# Interface edits in an antibody Fv directed at a HicA family toxin

The target is a bacterial addiction module toxin of the HicA family, or possibly one domain of it. The binder is an antibody Fv.

Target sequence: MPKIVAISASKLRKIFEKAGFKCARIEGDHYVYTKPGITRPVVIPNWAEVPVFIIKNNLRTANISREEYFEILKEI

Starting Fv: VH: QVQLQQSGPRLVRPSQTLSLTCAISGDSITKSIYLWNWIRQSPSRGLEWLGYTHRLGRWTNDYAVSVKSRITVNPDTSRNQFTLQLNSVTPEDTALYYCAREFPLDYFDYWGQGTLVTVSS VL: QSALTQPASVSGSPGQSITISCTGTSSDGVDMDFVSWYQQHPDKAPKVLLYYVNQRASGVSSRFSGSKSGNTASLTISGLQAEDQADYHCSSSISPNHLVFGGGTKLTVL

The site spans a strand surface (including Arg25, Glu27, His30, Val32, Thr34 and Val43), a loop (Thr39, Arg40 and Pro41) and a helical face (including Phe53, Lys56, Asn57, Arg60 and Thr61). Target residues carry no prefix, while H: and L: mark the binder's heavy and light chains. Numbering is sequential along each chain and follows no antibody scheme.

Every structure and effect on binding described here is computed rather than measured. Each step is made on, and compared with, the best design so far, called the parent sequence.

## Step 1: H:Ser32Ala

H:Ser32Ala, in CDR-H1, gives a large predicted gain and enters the parent sequence. The serine only grazes Arg25, Glu27, Val32 and Pro41. The alanine rests against Val32, and both it and H:Ile33 form backbone hydrogen bonds to Glu27. A small nonpolar side chain probably suits the valine surface and lets the loop settle against the strand.

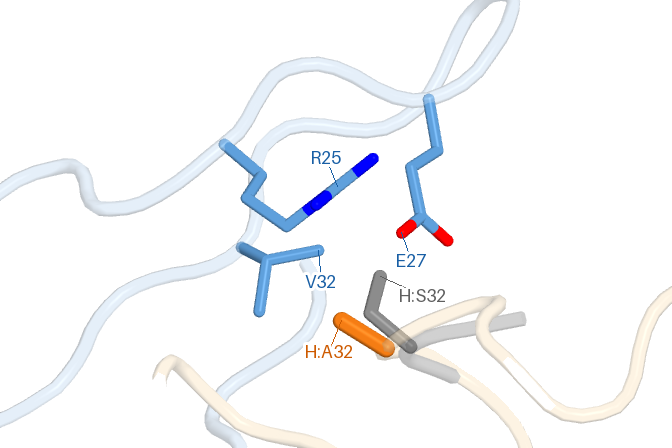
H:Ser32Ala beside Arg25, Glu27 and Val32, with the old side chain in gray, the new one in orange and target residues in blue. In every panel, a dashed line is a polar contact in that particular model; the text follows the consensus of the predictions, so the two can differ.

## Step 2: L:Phe34Glu

L:Phe34Glu, in CDR-L1, is computed to be strongly unfavorable and is discarded. The phenylalanine lies against Asn57 and Arg60, whereas the glutamate variant cannot be placed reliably on the target. Even near an arginine, a carboxylate appears to be a poor substitute for the ring's broad surface.

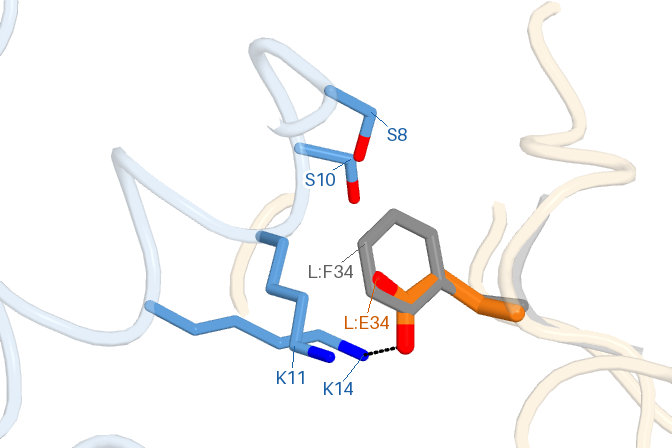
L:Phe34Glu, with the old binder superposed on the new pose and target residues Ser8, Ser10, Lys11 and Lys14 drawn.

## Step 3: H:Leu56Ile

The CDR-H2 edit H:Leu56Ile leaves predicted binding essentially unchanged and is not retained. Leucine touches Thr34 and Pro41, while isoleucine touches Ala24, Val32 and Thr34. Small packing gains elsewhere accompany the loss of the hydrogen bond from L:Asn97 to Thr39, and these changes may cancel.

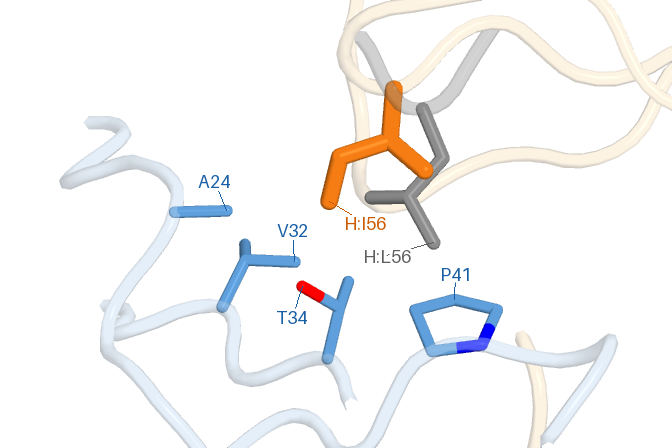
H:Leu56Ile among Ala24, Val32, Thr34 and Pro41.

## Step 4: H:Pro104Tyr

A predicted gain follows H:Pro104Tyr in CDR-H3, and the edit is carried forward. Proline contacts Pro41 and Val43 and makes a backbone hydrogen bond to Asn57. Tyrosine keeps only the Val43 contact in this model, so the contacts do not explain the gain.

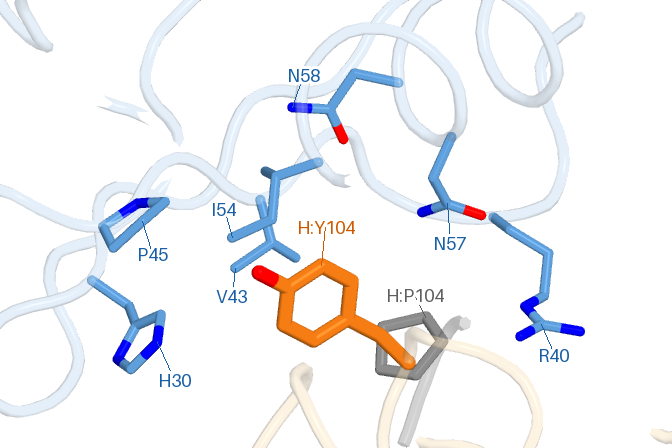
H:Pro104Tyr with surrounding target residues, including His30, Val43, Ile54 and Asn57.

## Step 5: L:Asp31Trp

L:Asp31Trp, in CDR-L1, produces a large predicted loss and is rejected. The aspartate makes only marginal contact with Arg60, yet with tryptophan the binding arrangement becomes uncertain. Removing a negative charge near the arginine, adding a bulky indole, or both could be responsible.

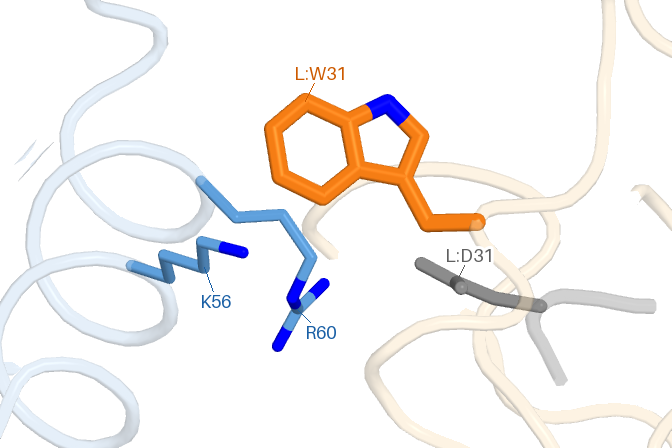
L:Asp31Trp near Lys56 and Arg60.

## Step 6: L:Tyr52Gln

In CDR-L2, L:Tyr52Gln is computed to be highly unfavorable, so the tyrosine stays. Its ring sits against Phe53, and the glutamine variant has no well-defined position on the target. Lost packing may contribute, but without a reliable structure the cause remains open.

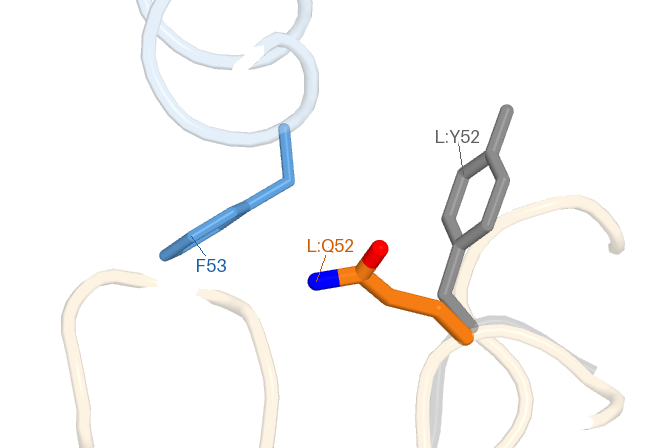
L:Tyr52Gln and Phe53, with the old binder superposed on the new pose.

## Step 7: H:Phe103Ser

H:Phe103Ser, in CDR-H3, is computed to be favorable and joins the parent sequence. The phenylalanine merely brushes His30, and the serine has no persistent target contact. Elsewhere, H:Ile33 now meets His30, and H:Leu56 reaches Arg25 and Val32. The benefit is plausibly indirect, with removal of a large ring letting other residues approach the strands.

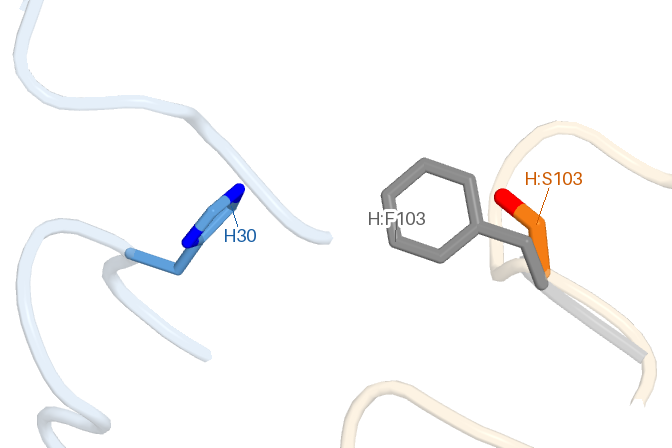
H:Phe103Ser near His30.

## Step 8: H:Tyr104Phe

H:Tyr104Phe brings a predicted loss and is set aside. Both rings contact His30 and Val43, and both residues make the backbone hydrogen bond to Asn57. In this parent sequence, however, the tyrosine also hydrogen-bonds to His30. Phenylalanine lacks the hydroxyl, which suggests that a polar tip is useful here.

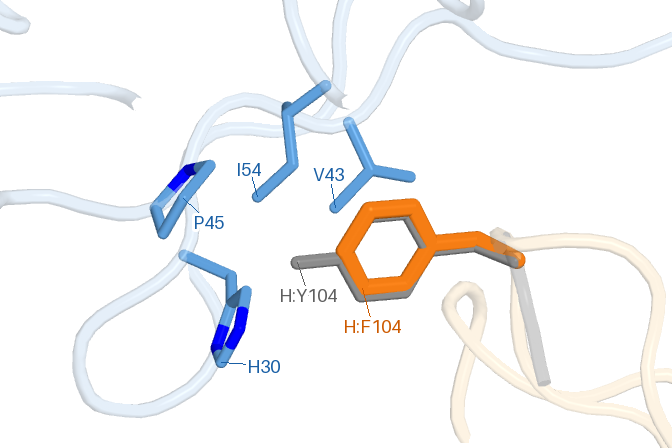
H:Tyr104Phe with His30, Val43, Pro45 and Ile54.

## Step 9: H:Leu56Val

H:Leu56Val is computed to be roughly neutral, and leucine remains. The shorter valine keeps Val32, Thr34 and Pro41 but gives up Arg25, which H:Thr30 and H:Ala32 engage instead. H:Ile33 trades its backbone hydrogen bond to Glu27 for packing. CDR-H1 seems to compensate for the reduced reach.

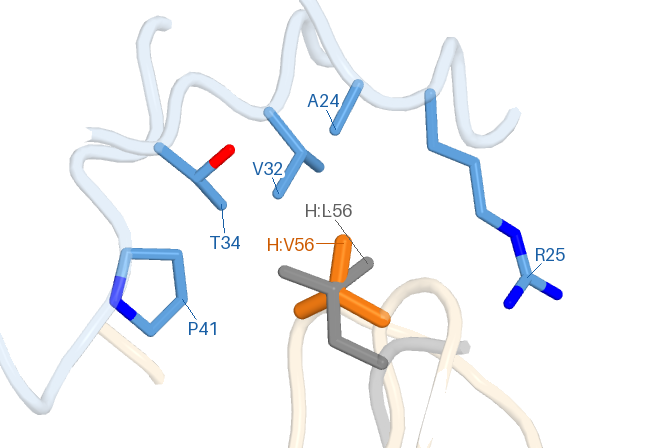
H:Leu56Val beside Ala24, Arg25, Val32, Thr34 and Pro41.

## Step 10: H:Ile33Phe

A large predicted loss results from H:Ile33Phe in CDR-H1, and the edit is dropped. Isoleucine contacts His30 and Val43 and makes a backbone hydrogen bond to Glu27. Phenylalanine touches Glu27 and Val43 but loses that bond and His30, while H:Leu56 parts from Arg25 and Val32, and H:Tyr52 from Arg40. The ring is probably too bulky for a close fit against the strands.

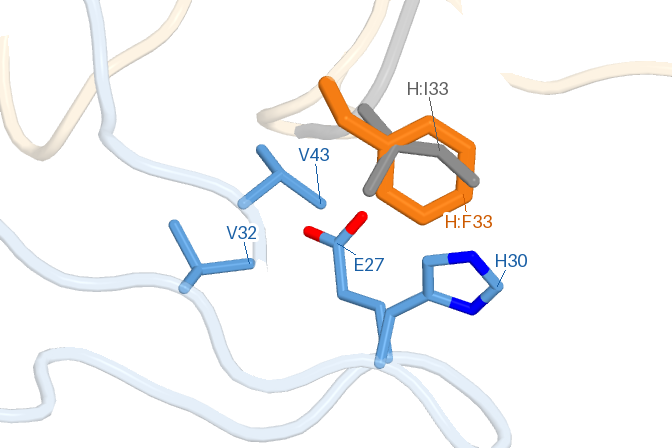
H:Ile33Phe with Glu27, His30, Val32 and Val43.

## Step 11: H:Asp106Tyr and L:Ser95Thr

Together, H:Asp106Tyr in CDR-H3 and L:Ser95Thr in CDR-L3 yield a predicted gain, and both are kept. The aspartate forms salt bridges with Arg40 and Arg60. The tyrosine instead hydrogen-bonds to Arg40 and Thr61 and lies against Arg40 and Asn57. L:Ser95 has no stable contact, and the threonine just reaches Arg60. Ring packing with hydrogen bonding may outweigh the lost charge pairs, but neither edit is tested alone, so the credit cannot be assigned.

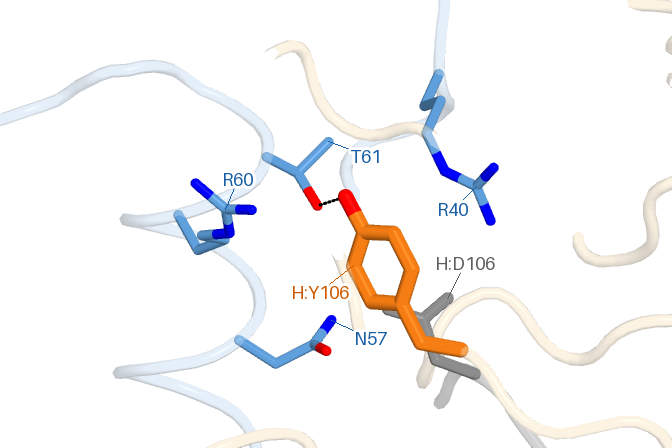
H:Asp106Tyr among Arg40, Asn57, Arg60 and Thr61.

## Step 12: H:Leu105Tyr

H:Leu105Tyr, in CDR-H3, is computed to be strongly unfavorable and is not adopted. Leucine rests on Asn57, whereas tyrosine meets Ile54. H:Tyr106 loses its hydrogen bond to Arg40, and H:Leu56 shifts from Ala24 and Val32 to Thr34 and Pro41. The larger, stiffer side chain may fit poorly against the helix.

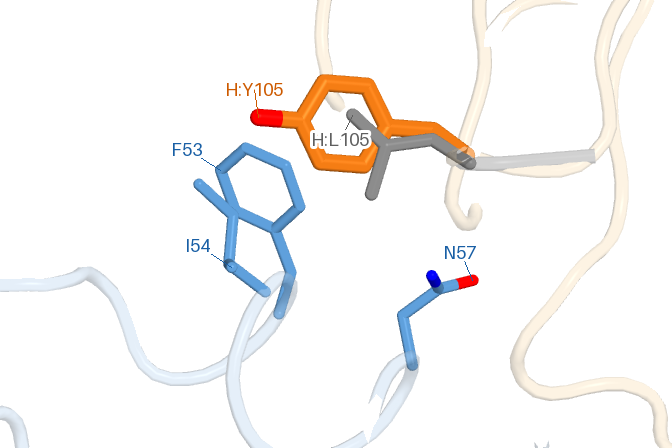
H:Leu105Tyr beside Phe53, Ile54 and Asn57.

## Step 13: H:Tyr104Met

With H:Tyr104Met there is a predicted loss, and the parent sequence stands. Methionine preserves the Val43 contact and the backbone hydrogen bond to Asn57 and adds Pro41, while H:Tyr106 loses its hydrogen bond to Arg40. Alongside step 8, this suggests a preference for a hydroxyl-bearing ring. The His30 hydrogen bond is absent from this parent sequence, however, so it is at most a partial explanation.

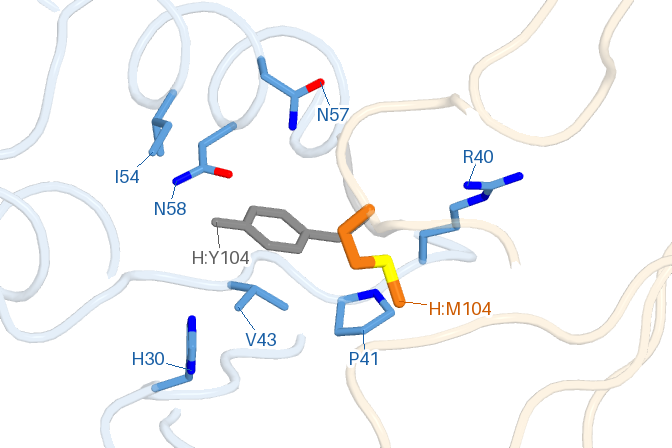
H:Tyr104Met with nearby target residues, including His30, Pro41, Val43 and Asn57.

## Step 14: L:Tyr52Asp

L:Tyr52Asp makes no appreciable difference to predicted binding and is not kept. Tyrosine contacts Phe53 and Lys56, while aspartate retains Phe53 and hydrogen-bonds to Asn57. That bond may offset the contacts with Asn57 that H:Tyr104 and H:Tyr106 lose. A ring is thus dispensable in this background, and the contacts do not reveal why glutamine fares so much worse in the earlier one.

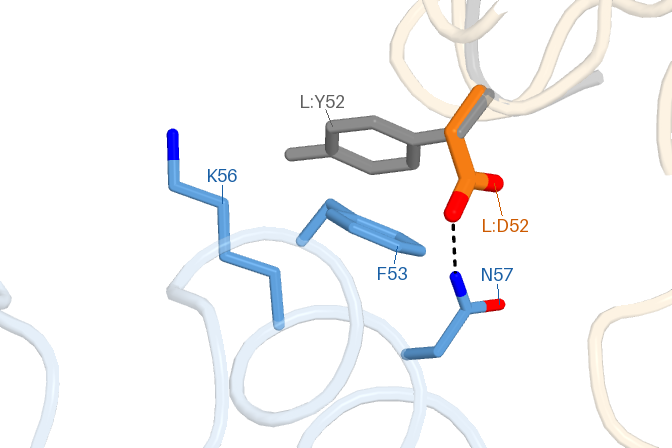
L:Tyr52Asp with Phe53, Lys56 and Asn57.

## Step 15: L:Tyr51His

The framework edit L:Tyr51His is computed to be about neutral, leaving the parent sequence as it is. Either ring lies against Phe53, which probably accounts for the tolerance. Arg40 loses its hydrogen bond with H:Tyr106 but gains a backbone hydrogen bond with H:Ser103.

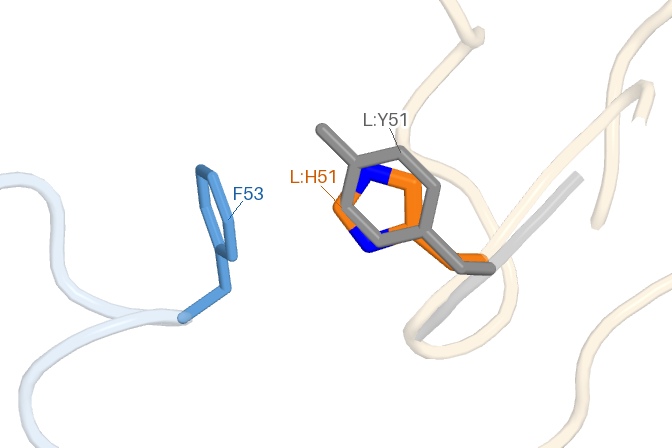
L:Tyr51His next to Phe53.

## Step 16: H:Leu56Ile and H:Leu105Ser

Combining H:Leu56Ile with H:Leu105Ser gives a predicted loss, and neither is retained. H:Leu56 contacts Ala24 and Val32, whereas isoleucine contacts Val32, Thr34 and Pro41 and makes a backbone hydrogen bond to Arg25. H:Leu105 rests on Asn57, which serine scarcely reaches. The loss comes despite new hydrogen bonds to Thr39 and a salt bridge between L:Asp31 and Arg60. Since H:Leu56Ile alone is neutral in step 3, albeit in an earlier parent sequence, the serine is the likelier cause.

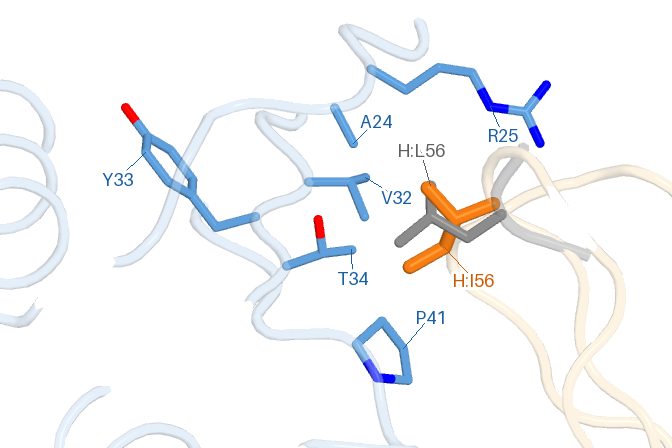
H:Leu56Ile with Ala24, Arg25, Val32, Tyr33, Thr34 and Pro41.

## The final design and the preferences of the site

The best design is that of step 11, which carries H:Ser32Ala, H:Phe103Ser, H:Pro104Tyr, H:Asp106Tyr and L:Ser95Thr. It shows a large predicted gain over the start, and its interface is modelled with confidence.

Final Fv: VH: QVQLQQSGPRLVRPSQTLSLTCAISGDSITKAIYLWNWIRQSPSRGLEWLGYTHRLGRWTNDYAVSVKSRITVNPDTSRNQFTLQLNSVTPEDTALYYCARESYLYYFDYWGQGTLVTVSS VL: QSALTQPASVSGSPGQSITISCTGTSSDGVDMDFVSWYQQHPDKAPKVLLYYVNQRASGVSSRFSGSKSGNTASLTISGLQAEDQADYHCSSSITPNHLVFGGGTKLTVL

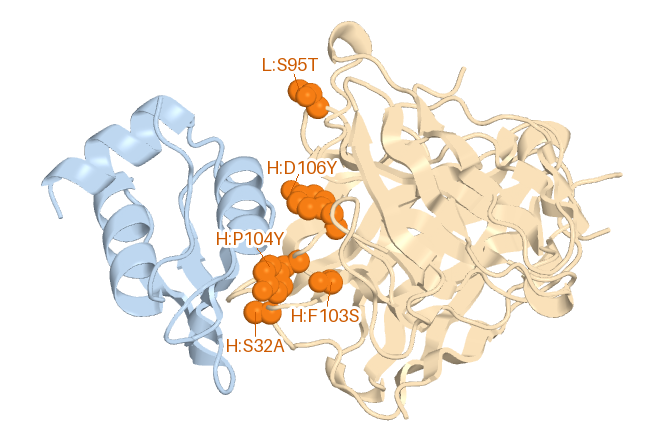
The final complex, with the target in pale blue, the binder in pale orange and side chains that differ from the start as orange spheres.

Against the strands, the predictions favor compact nonpolar side chains. H:Ala32 and H:Ile33 cover Val32 and Val43 while making backbone hydrogen bonds to Glu27, and leucine, isoleucine and valine serve about equally at H:56. In CDR-H3, the preferred residues are a small serine at H:103, tyrosine at H:104 against Val43, and a medium-sized leucine at H:105 against Asn57. H:Tyr106, favored in combination with L:Thr95, links Arg40 to Thr61. H:Leu35, H:His54 and the H:Glu102 salt bridge also hold the target loop, although no step varies them.

On the helical face, the predictions favor keeping the aromatic L:Phe34 and the acidic L:Asp31 beside Arg60. Contact with Phe53 allows some variation, with histidine tolerated at L:51 and aspartate at L:52. The largest predicted losses, and so the edits to avoid, come from glutamine at L:52, glutamate at L:34, and bulky aromatic replacements at H:33, H:105 and L:31.